# Editing an antibody against the molybdopterin synthase sulfur carrier subunit

The surface this antibody Fv covers is a patch of strands and loops on the molybdopterin synthase sulfur carrier subunit from Chlorobiales, where hydrophobic and aromatic side chains lie among acidic ones. Nothing here is measured: the structures are predicted, and the effect of each edit is inferred from a model's assessment of the interface.

Target: MVKVTVKFFAVGRDITGSDELMLELPEGTTAGEVLIQVKQRYPAFEKVAALLVAVNLDYADTATVLYDGDELAVIPPVSGG

Starting design: VH: EVKLVESGGGLVKPGGSLKLSCAASGFNLLYYRMSWVRQTPEKRLEWVATILVDVLYMYSLDSVKGRFTFFRDNARNTLYLQMSSLRSEDTAMYFCSRGDTGTGFLYWGQGTLVTVSS VL: DVLMTQTPLSLPVGLGDQASISCRSSQSLVDRRGIRKLEWYLQKPGQSPKLLIYKASNRASGVPDRFSGSGSGTDFTLKISRVEAEDLGVYYCFQRHTKSSTFGGGTKLEIK

Modelled complex:
């Protein structure tokens, strides 16, 4: 299991009610799989236009594998927010 | 063409305030990791802050926390640095920079000089 | 903070010579993905710094292949295989491994 901090901004904070969420995930979990889990927990994200992800302050694609201690930022469109 | 232009530097007394601007052209600064880096008179480089999404997803040098405030104007595509409680150790050439994925500081402006002297 | 120590502080060279600059960090710069979070910058006189190398060994766009970066863990090296006049200036290493990112003190490359 790996521990990943998921960070929320703008409309993402409004949806989740929080700045962040700590997840314990199986080894090999990708950023895209975490987005799926987040959207399942908070269905309001389905109404948000394309979300971007960043891992440890670098923009990343959804295939990026997450490791213990990683910080995953879920970034909504800012001009749309 | 990616271009960054810093402005707002000048001479200020200790304890004073100054507002720096970083005007971006050729890209939307909102979608890029932006940073401030300063160079002291001794030619040492010092990272000051990195901003990824908005001011709530950023990190800064501990010695400037509480004194430097970072914000942006999306309509003007401009990043700002509001400095207050300035100290002589803040004297430097201030650069803004855009980082792409995997790099720290890929594009740099020409810098703006801040001098804090009594 | 991660301490970055560059050696030498000044490196006089002849044109066409090989140059080698060392950067040592107070802790490993290798992340859990095996990525070496070490960069090299050159600042030519009167100019802004310019990225040369990222991820310890990847040349930035437009950087000649006479520049090469190597190393891992806490020890990193920048080599210039044949120094040209345009290579003169101050070289800085930089770590992005920690949130409080830090530069080395610089190495001035100058003509003998």
């Amino acid at each position: 299991m790996v521990k990943v901090t998921v960070k929320f901004f703008a409309v993402g904070r409004d949806i989740t009610g929080s700045d962040e969420l700590m997840l314990e995930l199986p080894e090999g979990t990708t950023a895209g799989e975490v987005l799926i889990q987040v959207k399942q927990r908070y269905p309001a994200f389905e109404k948000v236009a394309a979300l971007l992800v960043a891992v440890n302050l670098d923009y990343a694609d959804t295939a990026t594998v997450l490791y213990d201690g990683d910080e995953l930022a879920v970034i909504p469109p800012v001009s749309g927010g | 063409e990616v271009k960054l232009v810093e402005s707002g530097g000048g001479l200020v007394k200790p304890g004073g305030s100054l507002k720096l601007s970083c005007a971006a052209s050729g890209f939307n600064l909102l979608y890029y990791r932006m940073s401030w880096v300063r160079q002291t008179p001794e030619k040492r480089l010092e990272w000051v802050a990195t901003i990824l999404v908005d001011v709530l997803y950023m990190y800064s040098l501990d010695s400037v926390k509480g004194r430097f405030t970072f914000f942006r104007d999306n309509a003007r595509n401009t990043l700002y640095l509001q400095m207050s409680s300035l100290r002589s150790e803040d004297t430097a050439m201030y650069f803004c920079s855009r980082g792409d994925t995997g790099t720290g500081f890929l594009y740099w402006g020409q810098g703006t000089l801040v001098t804090v002297s009594s | 903070d991660v301490l970055m120590t560059q050696t030498p502080l000044s490196l006089p060279v002849g044109l066409g010579d090989q140059a080698s600059i060392s950067c040592r960090s107070s802790q490993s710069l290798v992340d859990r993905r095996g990525i070496r979070k070490l960069e090299w910058y050159l600042q030519k006189p009167g100019q802004s710094p310019k990225l040369l190398i990222y991820k310890a060994s990847n040349r930035a766009s437009g950087v000649p292949d006479r520049f090469s970066g190597s190393g891992s863990g806490t020890d990193f090296t920048l080599k210039i295989s044949r120094v040209e006049a345009e290579d003169l200036g101050v070289y800085y290493c930089f770590q992005r491994h920690t949130k409080s990112s830090t530069f080395g003190g610089g190495t001035k490359l100058e003509i003998k």

Numbering is sequential along each chain. Binder residues carry VH or VL, and all others belong to the target. Each variant is built on and compared with the incumbent, the best design so far.

## The polar contacts and nearby loops

VH Y59 rests on target L57 and hydrogen-bonds to E71. VL R33 lies against Y67, bonds to the V65 backbone and pairs with D70. What is the expected effect of Y to I at VH position 59 with R to L at VL position 33?

Result: Binding is expected to diminish, and the model cannot place the variant reliably. Neither new side chain can form hydrogen bonds, but the cost cannot be assigned to either edit.

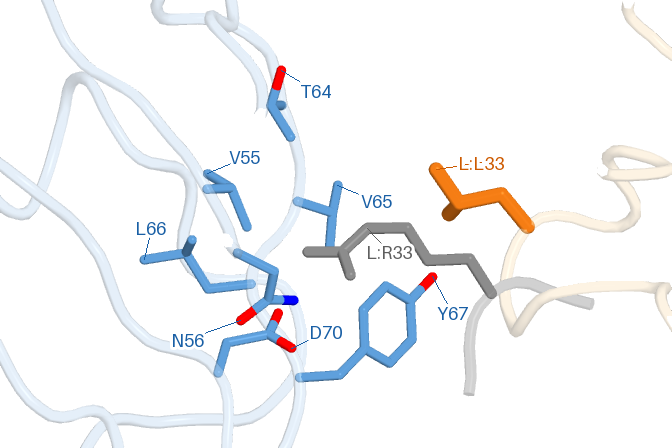
R to L at VL position 33 near target V65, Y67 and D70, with the old side chain gray, the new one orange and target residues blue. Only one of the repeated predictions is pictured each time, with dashes for its possible hydrogen bonds; some don't hold up in repeat predictions, and the text doesn't count them.

VL K99 forms a salt bridge with target E71. Is K to G at VL position 99 predicted to improve on the incumbent?

Result: No, it is a predicted step backward, with no dependable pose. Glycine offers the glutamate no countercharge, which suggests the salt bridge matters.

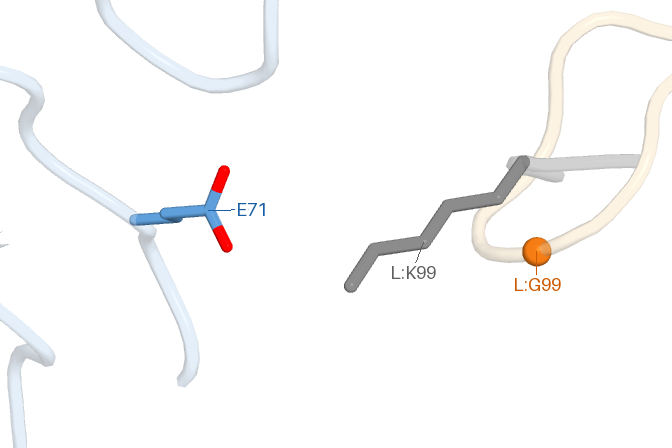
K to G at VL position 99, with target E71.

VH L56 only grazes target R13. What happens to affinity with L to G at VH position 56?

Result: Predicted affinity holds about steady, and the incumbent stays. Glycine makes no lasting contact, so the leucine probably contributes little.

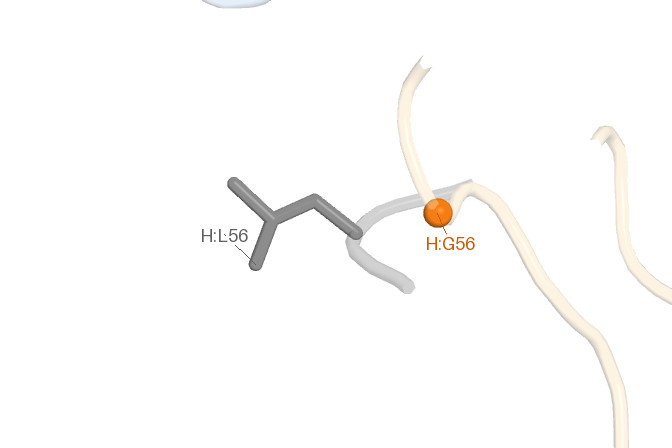
L to G at VH position 56, with the old binder laid onto the new pose and no target residue close enough to draw.

VH G102 in CDR-H3 brushes target D58. How should G to T at VH position 102 be categorised?

Result: Affinity-reducing, by prediction. No trustworthy pose emerges. A side chain may crowd D58 or disturb a loop shape that glycine allows.

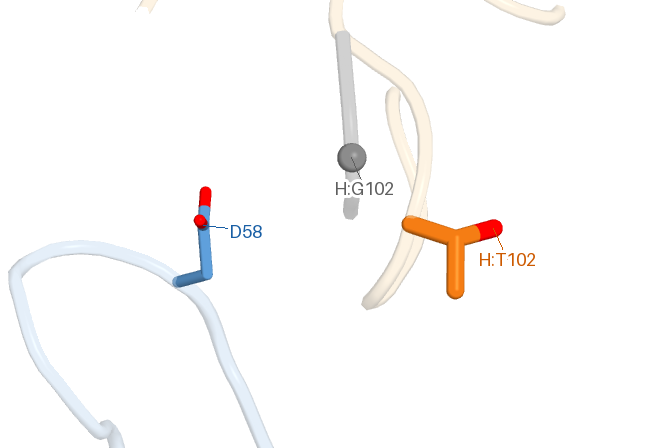
G to T at VH position 102, with target D58.

VH Y31 skims target Y59, VH M58 has no stable contact, and VL R32 lies on Y67 and bonds to the D68 backbone. What is expected from Y to G at VH position 31, M to E at VH position 58 and R to H at VL position 32?

Result: Binding is expected to strengthen, and all three edits enter the incumbent. Their own contacts are essentially unchanged. Elsewhere, VH D54 gains a hydrogen bond to target Y59, while VH Y59 loses its bond to E71. The loops may settle differently, but no single edit can take the credit.

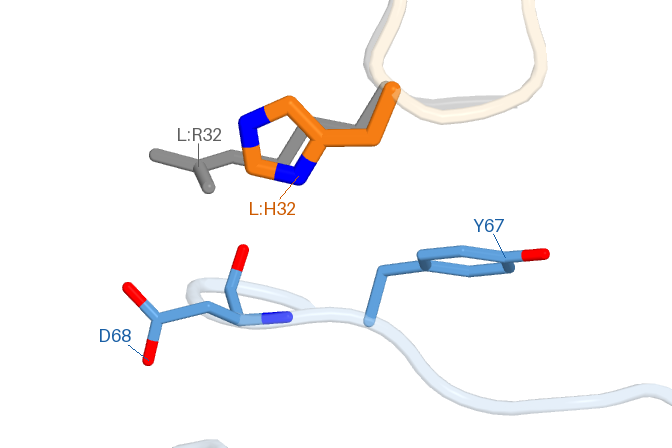
R to H at VL position 32, with target Y67 and D68.

## CDR-H2 and CDR-H1

VH L52 nestles against target L57 and Y59. Is L to Q at VH position 52 predicted to be an improvement?

Result: No, it is a large predicted step backward, without a credible pose. A polar amide probably makes a poor partner for this hydrophobic patch.

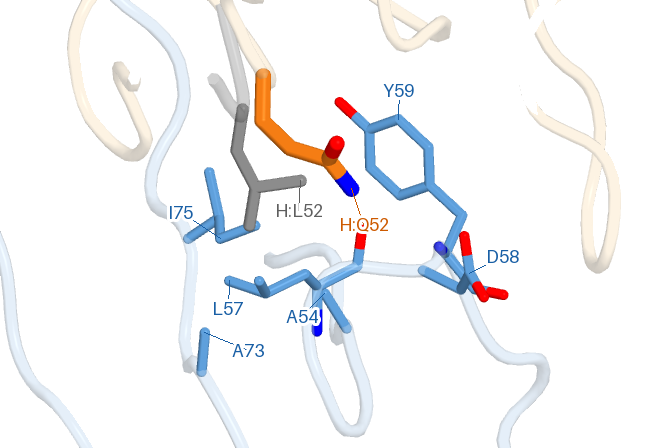
L to Q at VH position 52, with target A54, L57, Y59 and I75.

At that same contact with target L57 and Y59, what happens to affinity with L to Y at VH position 52?

Result: Predicted affinity falls sharply, and the pose is again uncertain. Tyrosine offers ample hydrophobic surface, so its size, flat shape or hydroxyl is the likely obstacle.

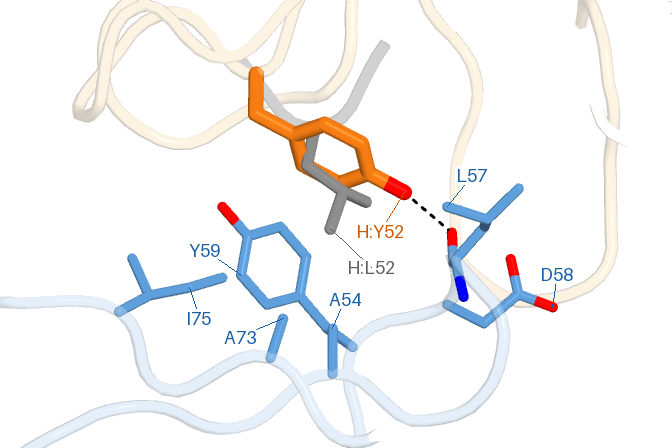
L to Y at VH position 52, with target A54, L57, Y59 and I75.

In the incumbent, VH L56 has no persistent contact. Which category fits L to R at VH position 56?

Result: It is predicted to be affinity-reducing. The arginine sits near target R13, and VL K99 comes near the similarly positive K7. VH V55 loses its packing on F9, and VH Y57 on K7. VH G102 gains a backbone bond to D58 and VL H32 meets G69, but these do not compensate. Since glycine is tolerated here, repulsion is a likelier cause than losing leucine.

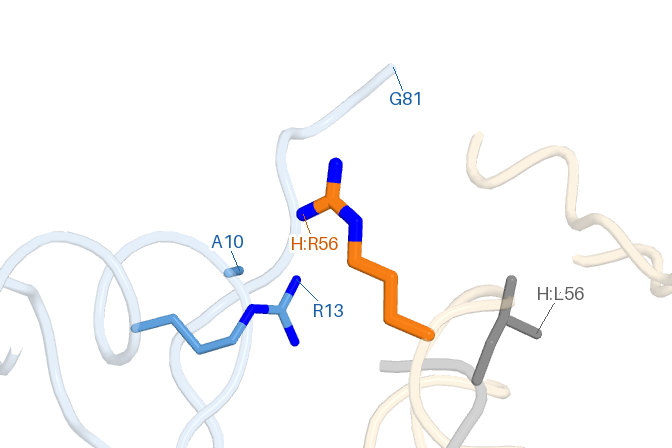
L to R at VH position 56, with target A10, R13 and G81.

VH Y32 grazes target Y59, VH R33 pairs with D58 and bonds to the L57 backbone, and VH Y59 now only brushes L57. What is the expected effect of Y to R at VH position 32, R to Y at 33 and Y to I at 59?

Result: Binding is expected to diminish greatly, with no reliable pose. Removing the positive partner of D58 is a plausible cause, though the three edits cannot be separated.

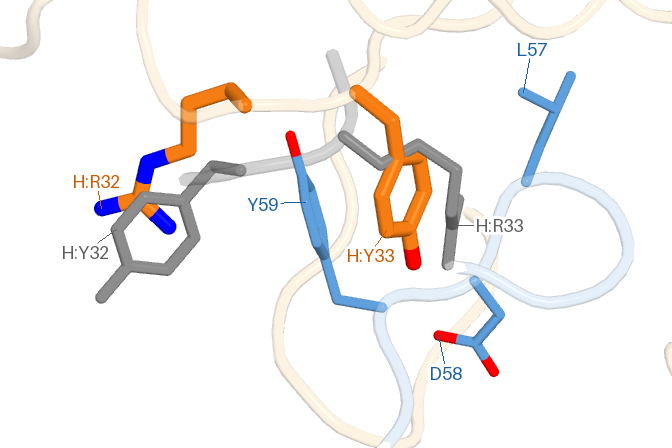
Y to R at VH position 32 and R to Y at 33, with target L57, D58 and Y59.

## CDR-H3 and CDR-L1

VH F105 makes no regular contact with the target. Is F to M at VH position 105 predicted to improve on the incumbent?

Result: Yes, it is a predicted improvement and is carried forward. Methionine also stays off the target. However, VH T50 now packs against L57, VH Y59 regains its bond to E71 and the VH G102 backbone bonds to D58, while VL R96 loses its salt bridge to D58. The flexible side chain may help indirectly, by letting the loops seat better.

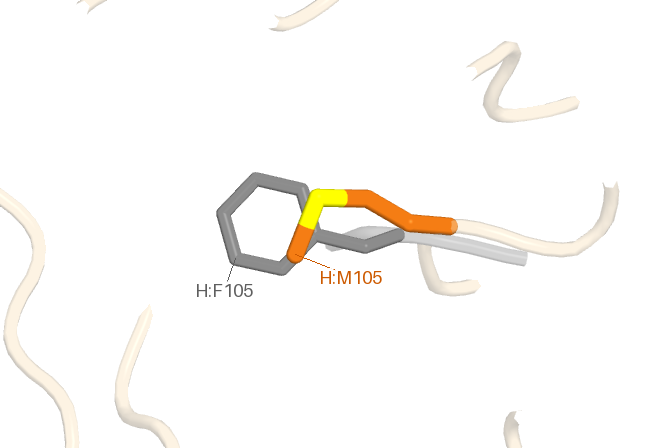
F to M at VH position 105, with no target residue close enough to draw.

VL H32 and VL R33 both lie against target Y67, and the arginine also engages D70 and the V65 backbone. What happens to affinity with H to G at VL position 32 and R to G at 33?

Result: Predicted affinity rises, and both edits join the incumbent. The glycines merely skim Y67, while VH L52 gains packing on A54. The lost contacts do not explain the gain. Perhaps a trimmer CDR-L1 lets VH sit more closely.

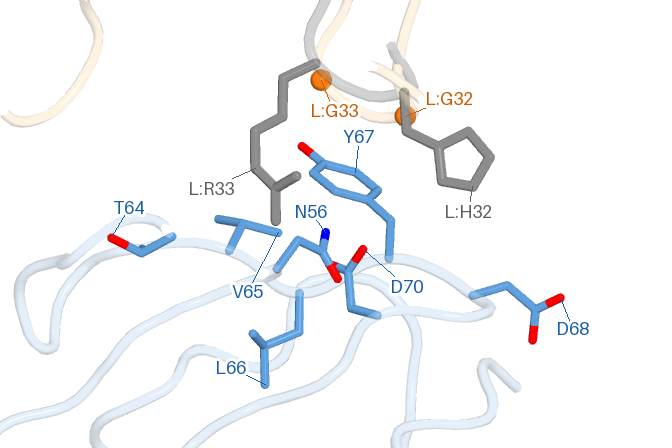
H to G at VL position 32 and R to G at 33, with target V65, Y67, D68 and D70.

## Around target L57 and Y59, and the Y67 edge

VH L52 now contacts target A54, L57 and Y59, while VH T101 brushes D58 and Y59. How should L to F at VH position 52 with T to D at 101 be categorised?

Result: Strongly affinity-reducing, by prediction. Phenylalanine additionally reaches D58 and I75, and aspartate only grazes Y59. Contacts appear elsewhere, including a salt bridge from VL K37 to D58, but VH T50 and VH Y57 leave L57, and VH D54 loses its bond to target Y59. The ring may displace its neighbours, and an acid near D58 may add to the cost.

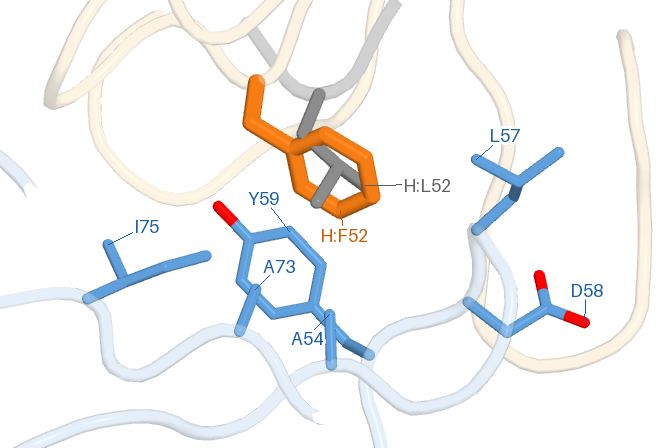
L to F at VH position 52, with target A54, L57, D58, Y59 and I75.

Beside VH L52 on its hydrophobic patch, VH V53 lightly touches target Y59. What is expected from L to N at VH position 52 with V to A at 53?

Result: Binding is expected to weaken greatly. Asparagine hydrogen-bonds to target Y59 but gives up the leucine's packing, alanine has no steady contact, and VH G102 loses its bond to D58. One polar bond seems poor compensation for a hydrophobic fit.

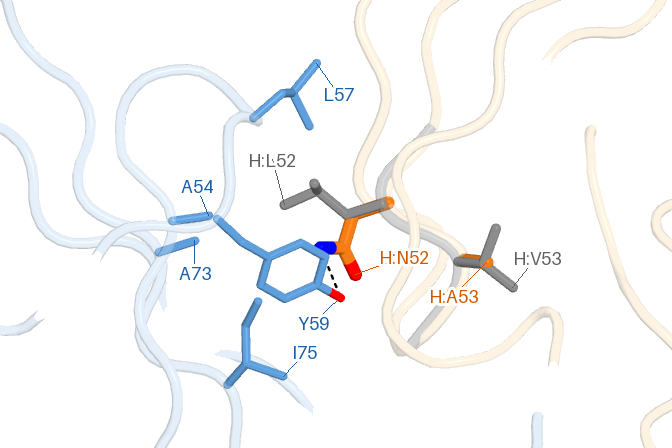
L to N at VH position 52 and V to A at 53, with target A54, L57, Y59 and I75.

VH Y59 lies against target N56, L57 and E71 and bonds to E71, while VH L52 covers A54, L57 and Y59. Is L to F at VH position 52 with Y to R at 59 predicted to be an improvement?

Result: No, it is a major predicted setback. Phenylalanine adds contact with D58. Arginine keeps L57 and forms a salt bridge with E71, but VL K99 loses its own. The charge pair may simply change hands while the ring fits poorly.

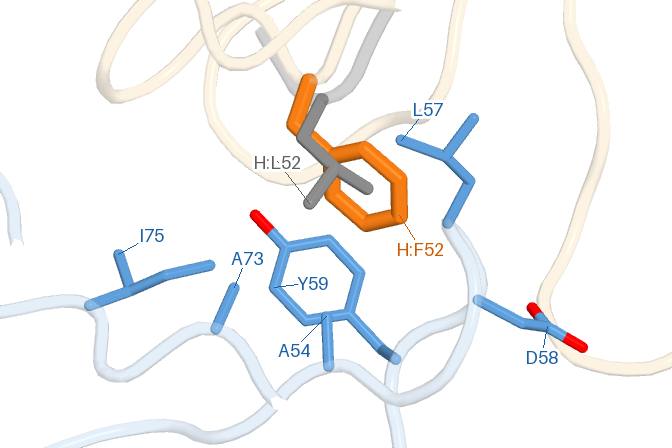
L to F at VH position 52, with target A54, L57, D58 and Y59.

VH T50, VH L52 and VH Y59 all press on target L57. What happens to affinity with T to S at VH position 50, L to G at 52 and Y to V at 59?

Result: Predicted affinity drops steeply, and the model finds no convincing pose. Shrinking all three probably uncovers L57, and valine cannot bond to E71.

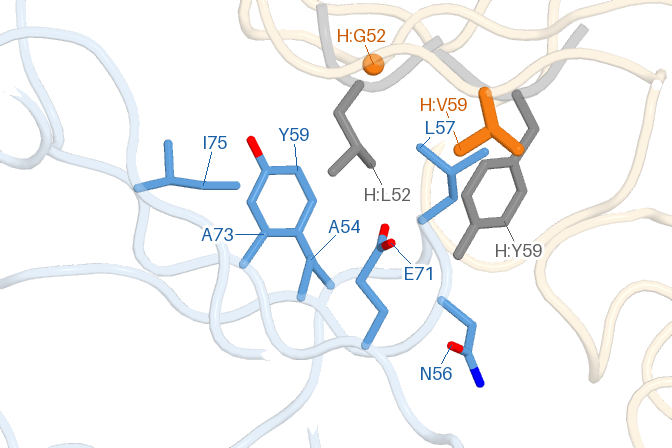
L to G at VH position 52 and Y to V at 59, with target A54, N56, L57, Y59 and E71.

The VH G102 backbone bonds to target D58, and VL G32 skims Y67. Which category fits G to A at VH position 102 with G to N at VL position 32?

Result: The pair is predicted to be affinity-reducing. Alanine loses the bond, although asparagine packs against Y67 and VL K37 pairs with D58. Together with the threonine variant, this suggests VH position 102 needs glycine, but the VL edit may also contribute.

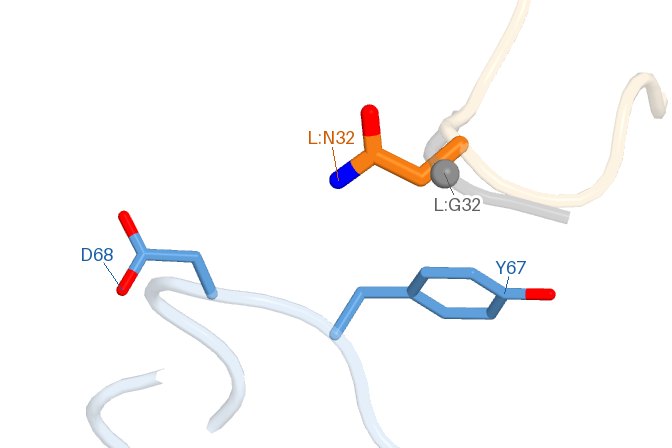
G to N at VL position 32, with target Y67 and D68.

VH G31 grazes target Y59, which VH L52 contacts along with A54 and L57. What is the expected effect of G to V at VH position 31 with L to F at 52?

Result: Binding is expected to diminish markedly. Valine adds no contact, while phenylalanine again reaches D58. VH T50 leaves L57, and VH D54 loses both target Y59 and I75. Phenylalanine is common to three heavy losses, making it the likelier cause, though it is never tried alone.

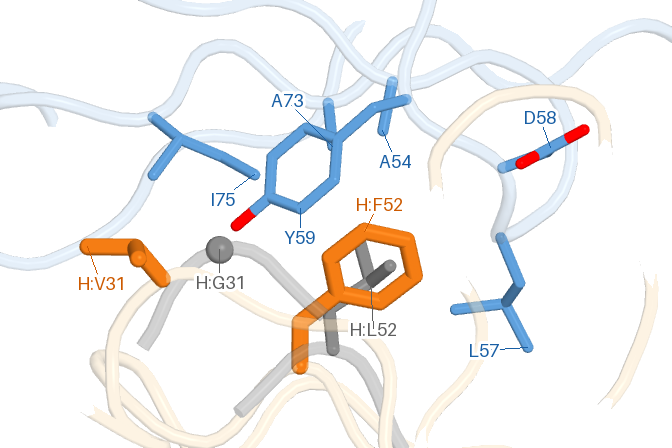
G to V at VH position 31 and L to F at 52, with target A54, L57, D58, Y59 and I75.

VH G31 and VL G32 lightly touch target Y59 and Y67, respectively. Is G to Y at VH position 31 with G to K at VL position 32 predicted to improve on the incumbent?

Result: No, it is a predicted step backward. Tyrosine brushes target Y59 and V78, lysine lies against Y67, and VH Y57 gains A73. But VH L52 loses A54, and VH D54 loses target Y59 and I75. Bulk at the edges may ease the centre out of place.

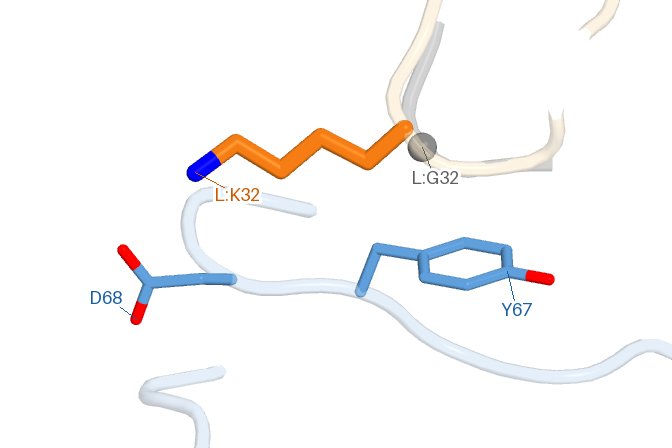
G to K at VL position 32, with target Y67 and D68.

## The whole interface

The best design carries Y to G at VH position 31, M to E at 58 and F to M at 105, plus R to G at VL positions 32 and 33. It is predicted to bind far better than the start, with a confidently modelled interface.

Final design: VH: EVKLVESGGGLVKPGGSLKLSCAASGFNLLGYRMSWVRQTPEKRLEWVATILVDVLYEYSLDSVKGRFTFFRDNARNTLYLQMSSLRSEDTAMYFCSRGDTGTGMLYWGQGTLVTVSS VL: DVLMTQTPLSLPVGLGDQASISCRSSQSLVDGGGIRKLEWYLQKPGQSPKLLIYKASNRASGVPDRFSGSGSGTDFTLKISRVEAEDLGVYYCFQRHTKSSTFGGGTKLEIK

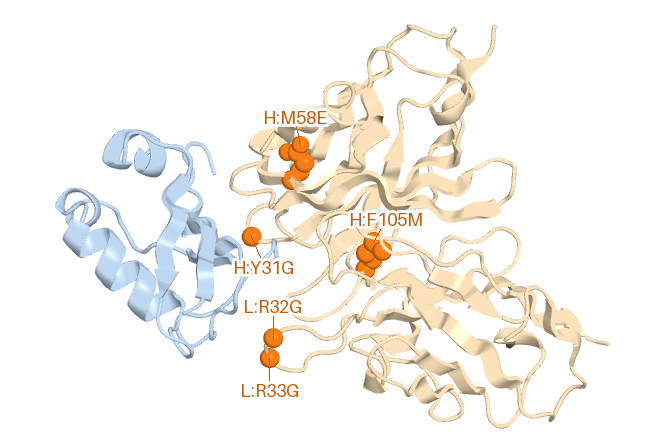
The final complex, with the target pale blue, the binder pale orange and side chains that differ from the start as orange spheres.

The predictions favor a close hydrophobic fit around target L57. Leucine at VH position 52 covers A54, L57 and Y59, supported at L57 by VH T50, VH Y57 and VH Y59. Those two tyrosines also hydrogen-bond to E71. Nearby, VH V55 covers F9 and I75, VH L30 meets V78, and VH D54 bonds to target Y59, though these three residues are never varied.

The target's acids are paired with positive side chains: VL K99 with E71, and VH R33 and, in the final model, VL R96 with D58. Glycine at VH position 102 adds a backbone bond to D58. Away from the centre, the predictions favor methionine at VH position 105 and, in combination, glycines at VH position 31 and VL positions 32 and 33.

They disfavor polar, aromatic or tiny replacements for VH L52, a side chain at VH position 102, stripping the charge from VL K99, and arginine facing target R13. Extra contacts at the edges are not expected to help when they cost the central fit.